Scientist: The target is archease from Caligidae, with this sequence: MEQVHATQESDPDRSTVGYEYLDHTADVQIHSWASTLREAIEQSALGLFNYMTDLQKVESKSILVLKADGHDLESLLYNFLDECLYHFHAEEYFVASEIEIIDFDRRPKETESLSITARLIGETFDLSKHTPGTEIKAITYSAMQIHENDSFSQIFVIVDI

The starting minibinder is: NEEEEEEERRRRDLRFIRRFLSKAISRGPWKAVERLLRRYEGASYYDEVIEIFAEVLAEFLAQ

Here is the predicted structure of the unmutated complex.
């Protein structure tokens, strides 16, 4: 039911790569963008973590390598963000301030799935150091949108809080 | 109203709990499962949390 907003190509005040949070009833919608889809996905995951804590206070102390698969781009995005959340909750609240997709297989052979392998760089959340934000509980498919143009990609994802 | 907001929060918590337990029981570590259950010990719906845990565990063991 969510509207799809065409990205204005020549908005000089908007960053060429980034994320933002949009109002959506009782949930939050993460809108992310970059010049490539790979980078927009990185921004989407950064937006996920930044909602839960101020990433400017997160140091690059350890690395977590994640892998996710999907049968299409939407399921791949969902599964990747869901892996980020799982490790946050299972790995004593690991928070990434830098995310690098090191392998993005979007044209697999017929019997294989699309996949992402990413390096998440950051540290365990620590209340004495980090600012608590709002915990994200789930990624949803609700109104999920992936828009990819030659020089601009953007993503909309609604998450449960 | 407050009752509707509390019910919505309960539903979101239980959905989160089921998804997390489904992964953690199979993938580990077990301490993650213990931490989750302890996190919700004070909730008014804790009986439902235990029921979900039992269901997910039974599904895992039946594989």
């Amino acid at each position: 039911m969510e509207q799809v907003h065409a990205t204005q190509e020549s908005d000089p005040d908007r960053s060429t790569v980034g994320y933002e949070y949009l109002d959506h009833t009782a949930d939050v919608q993460i809108h992310s963008w970059a010049s490539t889809l790979r980078e927009a996905i990185e921004q989407s995951a950064l937006g996920l973590f930044n909602y839960m804590t101020d990433l400017q206070k997160v140091e690059s102390k350890s690395i977590l390598v994640l892998k996710a698969d999907g049968h299409d781009l939407e399921s791949l995005l969902y599964n990747f963000l869901d892996e980020c959340l799982y490790h946050f909750h299972a790995e004593e609240y690991f928070v990434a301030s830098e995310i690098e997709i090191i392998d993005f297989d979007r044209r697999p052979k017929e019997t294989e799935s699309l996949s992402i392998t990413a390096r998440l760089i950051g540290e365990t959340f620590d209340l004495s150091k980090h600012t608590p934000g709002t915990e994200i509980k789930a990624i949803t498919y609700s109104a999920m949108q992936i828009h990819e143009n030659d020089s601009f990609s953007q993503i909309f994802v609604i998450v449960d809080i | 109203n407050e009752e509707e907001e509390e019910e919505e929060r309960r539903r979101r918590d239980l959905r989160f709990i089921r998804r997390f337990l489904s992964k953690a029981i199979s993938r580990g570590p077990w301490k993650a499962v213990e931490r989750l259950l302890r996190r919700y010990e004070g909730a008014s719906y804790y009986d439902e949390v235990i029921e979900i845990f039992a269901e997910v565990l039974a599904e895992f063991l039946a594989q």

Colleague: All structures and binding effects discussed here are inferred by computation, not observed in experiments.

Scientist: What happens if the binder's Arg27 goes to Gln?

Colleague: That is computed to be unfavorable. Arg27, in the first helix, forms a salt bridge with target Glu83 and rests against target Tyr86. Neutral glutamine cannot form that bridge, which may matter, though the variant has no reliable pose to inspect.

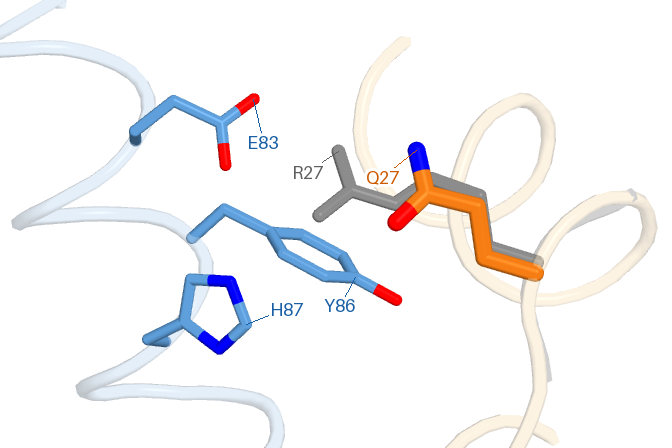
Arg27 to Gln beside Glu83, Tyr86 and His87, with the old side chain gray, the new one orange and target residues blue. Throughout, dashed lines are the polar contacts of just the one model drawn; only those that persist from model to model count as bonds in the text.

Scientist: And Arg19 to Leu, in the same helix?

Colleague: It is also computed to be unfavorable. Arg19 hydrogen-bonds to target Tyr78 and pairs with target Asp82. The variant's placement is uncertain, but leucine plausibly leaves that acid without a polar partner.

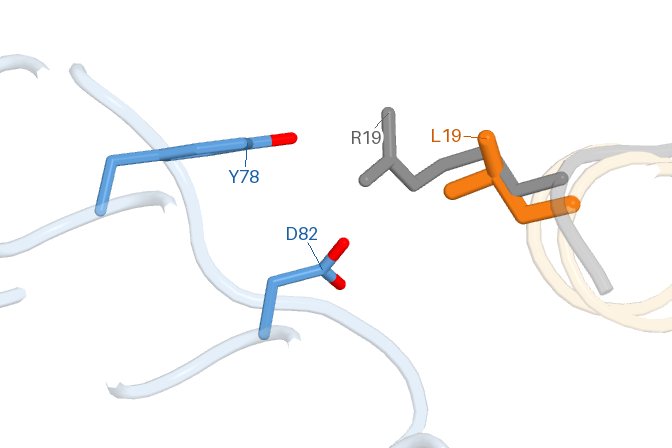
Arg19 to Leu, overlaid on the parent's pose, near target Tyr78 and Asp82.

Scientist: What about Phe20 to Tyr, Arg27 to Met and Arg39 to Gln together?

Colleague: The combination is computed to be strongly unfavorable. Phe20 sits against target Tyr86, His89 and Ala90, while Arg39, in the second helix, pairs with target Glu135. The variant adds a hydroxyl at the packing site and removes the charges facing Glu83 and Glu135. No dependable pose emerges, and the blame cannot be divided.

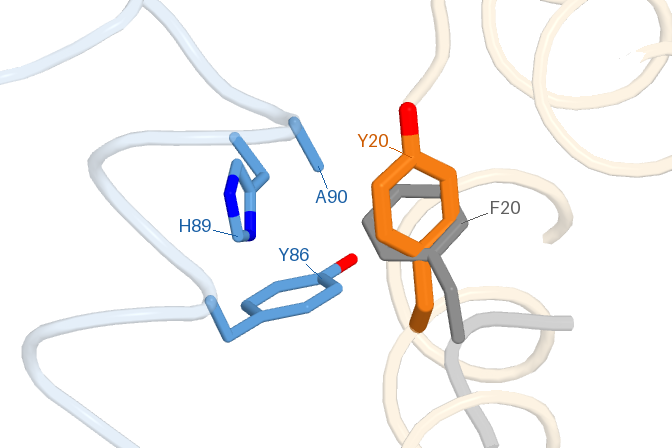
Phe20 to Tyr beside target Tyr86, His89 and Ala90.

Scientist: Suppose we combine Arg12 to Val, Arg27 to Trp and Ala32 to Leu.

Colleague: That set is computed to be highly unfavorable. Arg12 lies against target Ala26, hydrogen-bonds to its backbone and pairs with target Asp27. Ala32, in the second helix, touches target Ala90. Lost charges or added bulk could be responsible, but the binding geometry is unresolved.

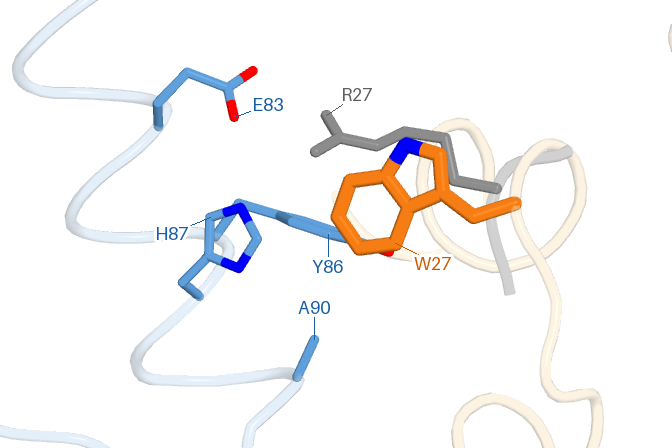
Arg27 to Trp, overlaid on the parent's pose, with target Glu83, Tyr86, His87 and Ala90.

Scientist: How does Arg27 to Leu fare alone?

Colleague: By itself it is computed to be strongly unfavorable, and the model cannot place the binder with confidence. Leucine could in principle lean on target Tyr86, but it offers target Glu83 nothing. A hydrocarbon side chain seems insufficient here.

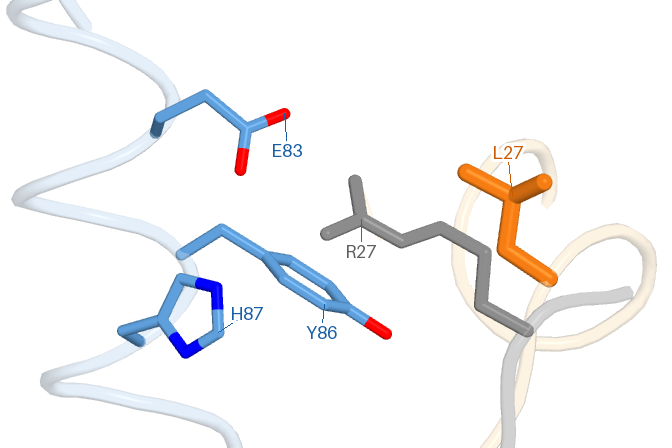
Arg27 to Leu near target Glu83, Tyr86 and His87.

Scientist: What of Arg15 to Glu, Arg27 to Lys and Ala32 to Leu?

Colleague: Together they are computed to be very unfavorable. Arg15, in the first helix, only grazes target Asp160, but glutamate there could repel that acid. Lysine keeps the charge at 27, while leucine might crowd target Ala90. Without a trustworthy pose or separate tests, these remain possibilities.

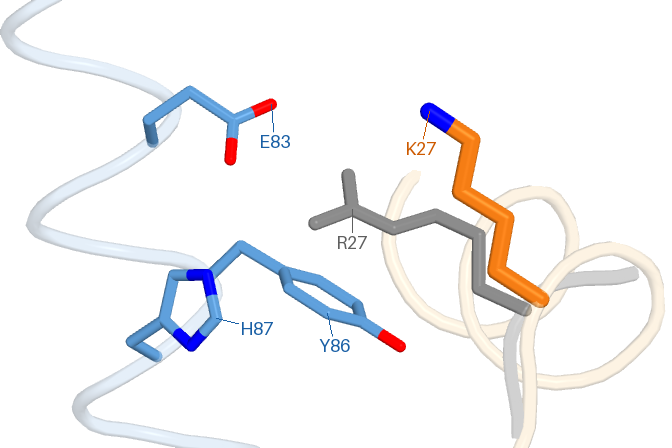
Arg27 to Lys, overlaid on the parent's pose, near target Glu83, Tyr86 and His87.

Scientist: And Phe20 to Tyr with nothing else changed?

Colleague: The substitution is computed to be unfavorable. It adds only a hydroxyl, yet no convincing pose remains. Phenylalanine's fit against target Tyr86, His89 and Ala90 may leave little room for anything larger or more polar.

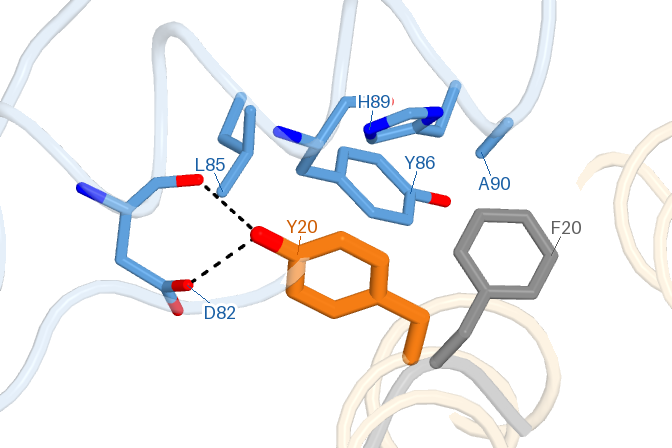
Phe20 to Tyr among target Asp82, Leu85, Tyr86, His89 and Ala90.

Scientist: What does Arg12 to Lys do?

Colleague: It is computed to be favorable, and this variant becomes the parent sequence. Lysine keeps the salt bridge to target Asp27 but drops arginine's contacts with target Ala26. Elsewhere, binder Lys23 gains a bridge to target Glu83, and the backbone of binder Gly28 loses its hydrogen bond to target Tyr86. The new bridge may help, though the contacts do not fully explain the gain.

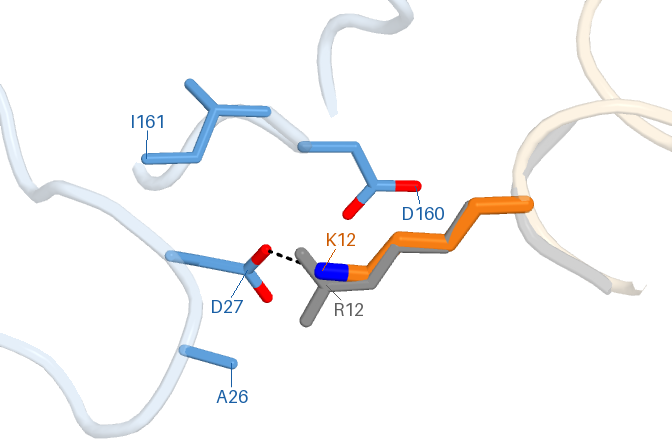
Arg12 to Lys with target Ala26, Asp27, Asp160 and Ile161.

Scientist: On that parent, what about Arg27 to Lys?

Colleague: That swap is computed to be unfavorable. Lysine still pairs with target Glu83 and lies against Tyr86, and binder Gly28 even regains its hydrogen bond, so the contacts give no clear reason. Perhaps arginine's flat guanidinium group suits the acid and the neighboring ring better than an amine does.

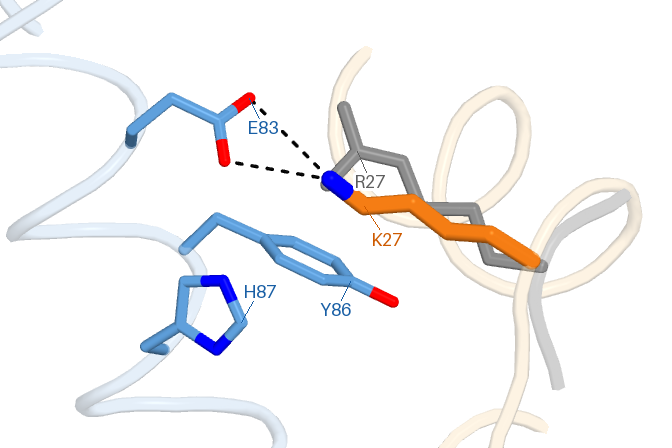
Arg27 to Lys beside target Glu83, Tyr86 and His87.

Scientist: And Arg35 to Tyr, in the second helix?

Colleague: This is computed to be unfavorable. Arg35 hydrogen-bonds to the backbone of target Ala90. Tyrosine instead turns to target Tyr93, touching and hydrogen-bonding to it, and the Gly28 bond returns here too. Apparently these do not make up for losing the backbone contact.

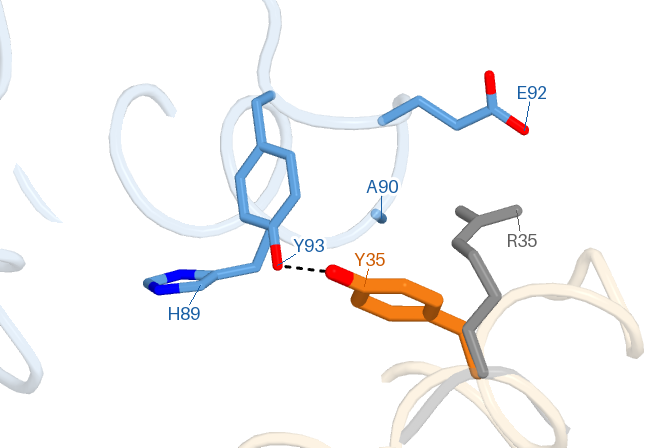
Arg35 to Tyr near target His89, Ala90, Glu92 and Tyr93.

Scientist: How about Arg19 to His?

Colleague: Histidine is computed to be favorable, so it joins Lys12 in the parent sequence. Arginine's contacts with target Tyr78 and its salt bridge to target Asp82 give way to a ring that nestles against Asp82 and hydrogen-bonds to it. Taken with the leucine result, this suggests the position needs a polar partner for Asp82 but not a full charge.

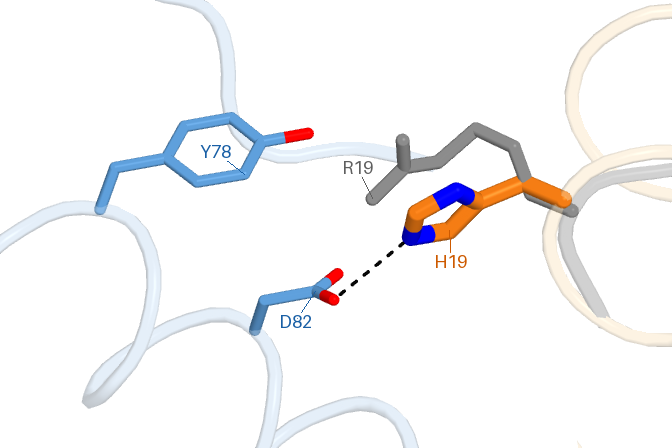
Arg19 to His beside target Tyr78 and Asp82.

Scientist: What if we change Phe20 to Trp?

Colleague: That is computed to be strongly unfavorable. Tryptophan keeps target Tyr86 and His89, reaches Asp82 and Leu85, and hydrogen-bonds to the backbone of Lys137, but it loses Ala90. Binder Arg35 and Arg39 also gain hydrogen bonds, to the target's Glu91 backbone and His89 respectively. The larger ring may disturb the fit, so added contacts need not mean better predicted binding.

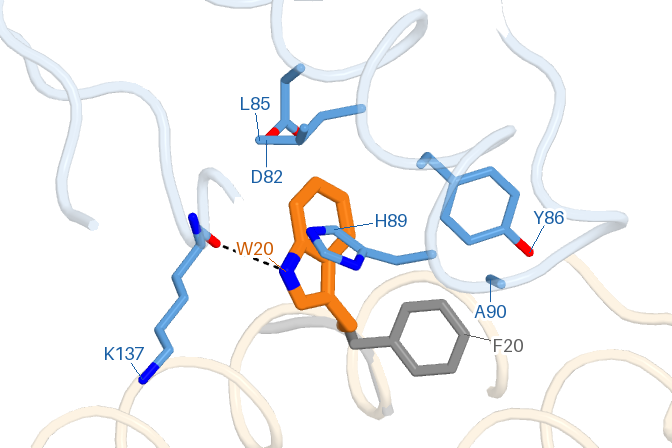
Phe20 to Trp among target Asp82, Leu85, Tyr86, His89, Ala90 and Lys137.

Scientist: And Lys23 to Glu, in the first helix?

Colleague: The reversal is computed to be highly unfavorable. Lys23 bridges target Asp82 and Glu83 while lying along Tyr86. Glutamate would bring negative charge to that acidic patch, and repulsion is a likely reason the model finds no reliable pose.

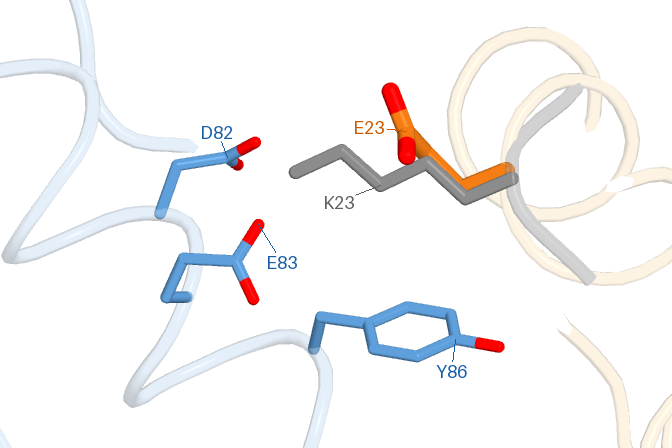
Lys23 to Glu, overlaid on the parent's pose, near target Asp82, Glu83 and Tyr86.

Scientist: What about Asn1 to Gly, Leu21 to Ile and Arg27 to His?

Colleague: This variant is computed to be very unfavorable. Positions 1 and 21 make no lasting target contact before or after. His27 loses the bridge to target Glu83 and only brushes Tyr86. That makes it the leading suspect, although the other substitutions could affect the binder's fold.

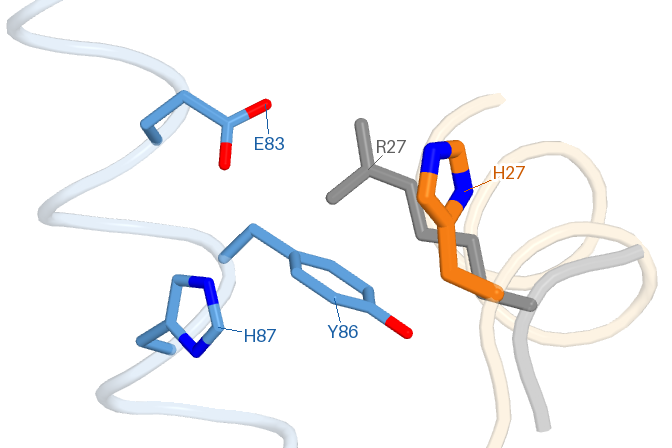
Arg27 to His near target Glu83, Tyr86 and His87.

Scientist: And Arg27 to Tyr?

Colleague: Tyrosine is computed to be unfavorable. It still rests on target Tyr86, but the salt bridge to Glu83 becomes a neutral hydrogen bond. With the lysine result, this suggests that both arginine's charge and its shape matter.

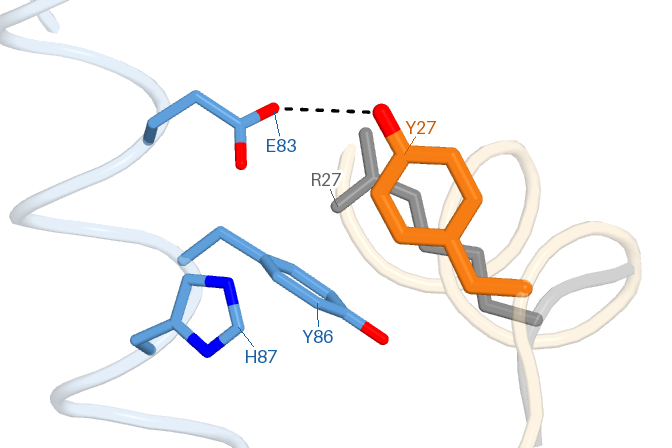
Arg27 to Tyr beside target Glu83, Tyr86 and His87.

Scientist: What does Phe16 to Ile do in the first helix?

Colleague: It is computed to be strongly unfavorable. Phe16 lies against target His89 and Lys137, whereas isoleucine touches Lys137 and Ala138 and misses His89. Its neighbors shift too: binder Phe20 trades target Ala90 for Leu85, and binder Arg15 loses the salt bridge it makes with target Asp160 in the parent. A few other contacts appear, but the aromatic ring seems important for seating the helix.

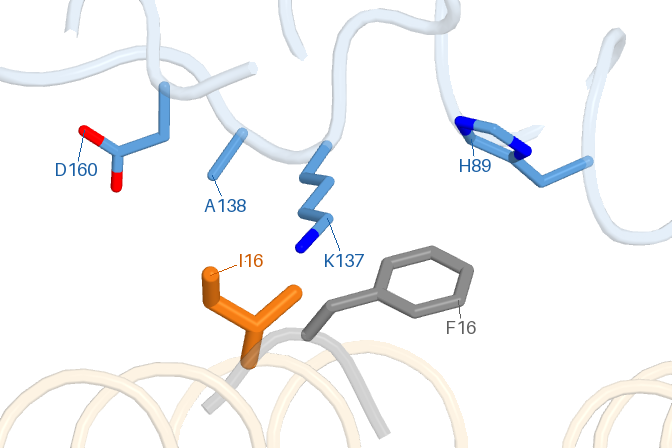
Phe16 to Ile with target His89, Lys137, Ala138 and Asp160.

Scientist: Suppose we make Asp13 to Gln, Phe16 to Val and Arg27 to Leu.

Colleague: These are computed to be highly unfavorable together, with no credible pose. Glutamine gives up Asp13's salt bridge to target Lys137, and valine removes the ring that meets target His89. Leu27 was already costly alone, so this says little about the other two individually.

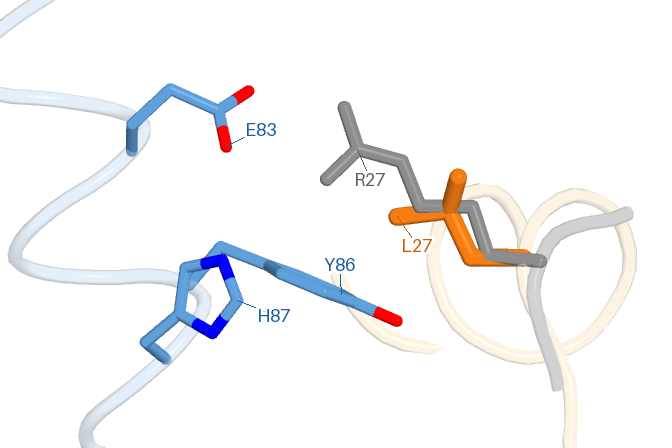
Arg27 to Leu, overlaid on the parent's pose, near target Glu83, Tyr86 and His87.

Scientist: And Arg9 to Ile, Lys12 to Glu and Asp13 to Asn, all in the first helix?

Colleague: The trio is computed to be unfavorable. Ile9 removes a positive charge close to target Lys137. Glu12 pairs with Lys137, abandoning target Asp27 and the Ala26 backbone that Lys12 reaches in this parent, while Asn13 only hydrogen-bonds to Lys137. Binder Arg15 loses target Asp160, and binder Phe20 slips from target His89 and Ala90 toward Leu85. That shift may outweigh the relieved repulsion, but no single substitution can be blamed.

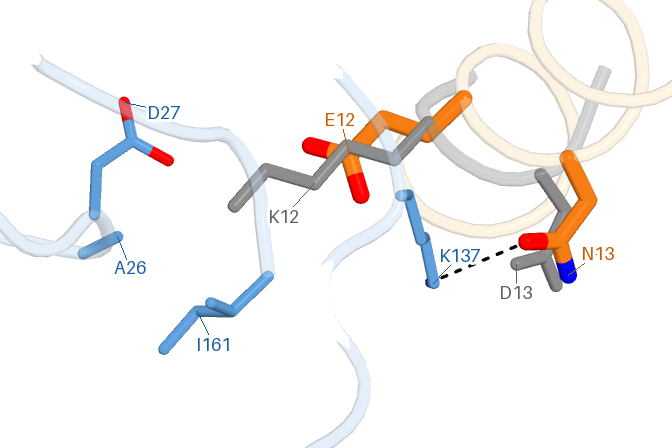
Lys12 to Glu and Asp13 to Asn with target Ala26, Asp27, Lys137 and Ile161.

Scientist: What about Pro29 to Asn, Ile52 to Val and Ala54 to Arg?

Colleague: This combination is computed to be favorable, and all three are kept. Pro29, in the loop after the first helix, has no stable target contact, while asparagine hydrogen-bonds to target Tyr86. Positions 52 and 54, in the third helix, make no lasting target contact either way. The new bond is a plausible contributor, but its effect is not isolated.

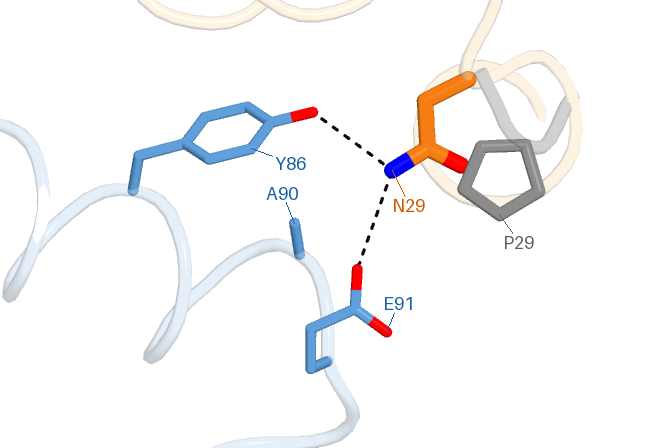
Pro29 to Asn near target Tyr86, Ala90 and Glu91.

Scientist: Which design comes out best overall?

Colleague: That last variant, carrying Lys12, His19, Asn29, Val52 and Arg54. It is computed to be far more favorable than the start, with a confidently predicted interface. Its sequence is: NEEEEEEERRRKDLRFIRHFLSKAISRGNWKAVERLLRRYEGASYYDEVIEVFREVLAEFLAQ

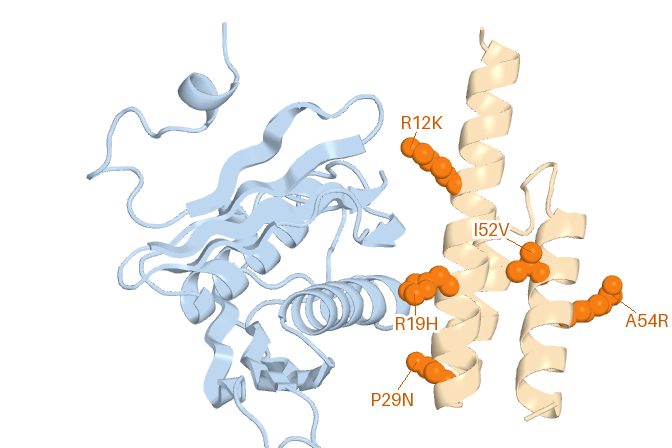
The final complex, with the target pale blue, the binder pale orange and side chains that differ from the start as orange spheres.

Scientist: So what does this target want from a binder?

Colleague: The predictions favor a first helix that combines aromatic packing with well-placed charges. Phenylalanines at binder positions 16 and 20 cover target His89, Lys137, Tyr86 and Ala90. Lysine at 23 and arginine at 27 meet the acidic patch of target Asp82 and Glu83, with histidine at 19 as a compact polar partner for Asp82. Earlier in the helix, binder Lys12, Asp13 and Arg15 pair with target Asp27, Lys137 and Asp160 respectively.

Beyond that helix, the favored design has Asn29 bonding to target Tyr86, a small Ala32 against target Ala90, Arg35 reaching the Ala90 backbone and Arg39 pairing with target Glu135. Of these, only Arg35 is tested alone.

The predictions argue against negative charge at 23, leucine at 19, a branched aliphatic residue at 16, a larger ring at 20 and tyrosine at 35. They also disfavor every replacement tried for Arg27, even lysine.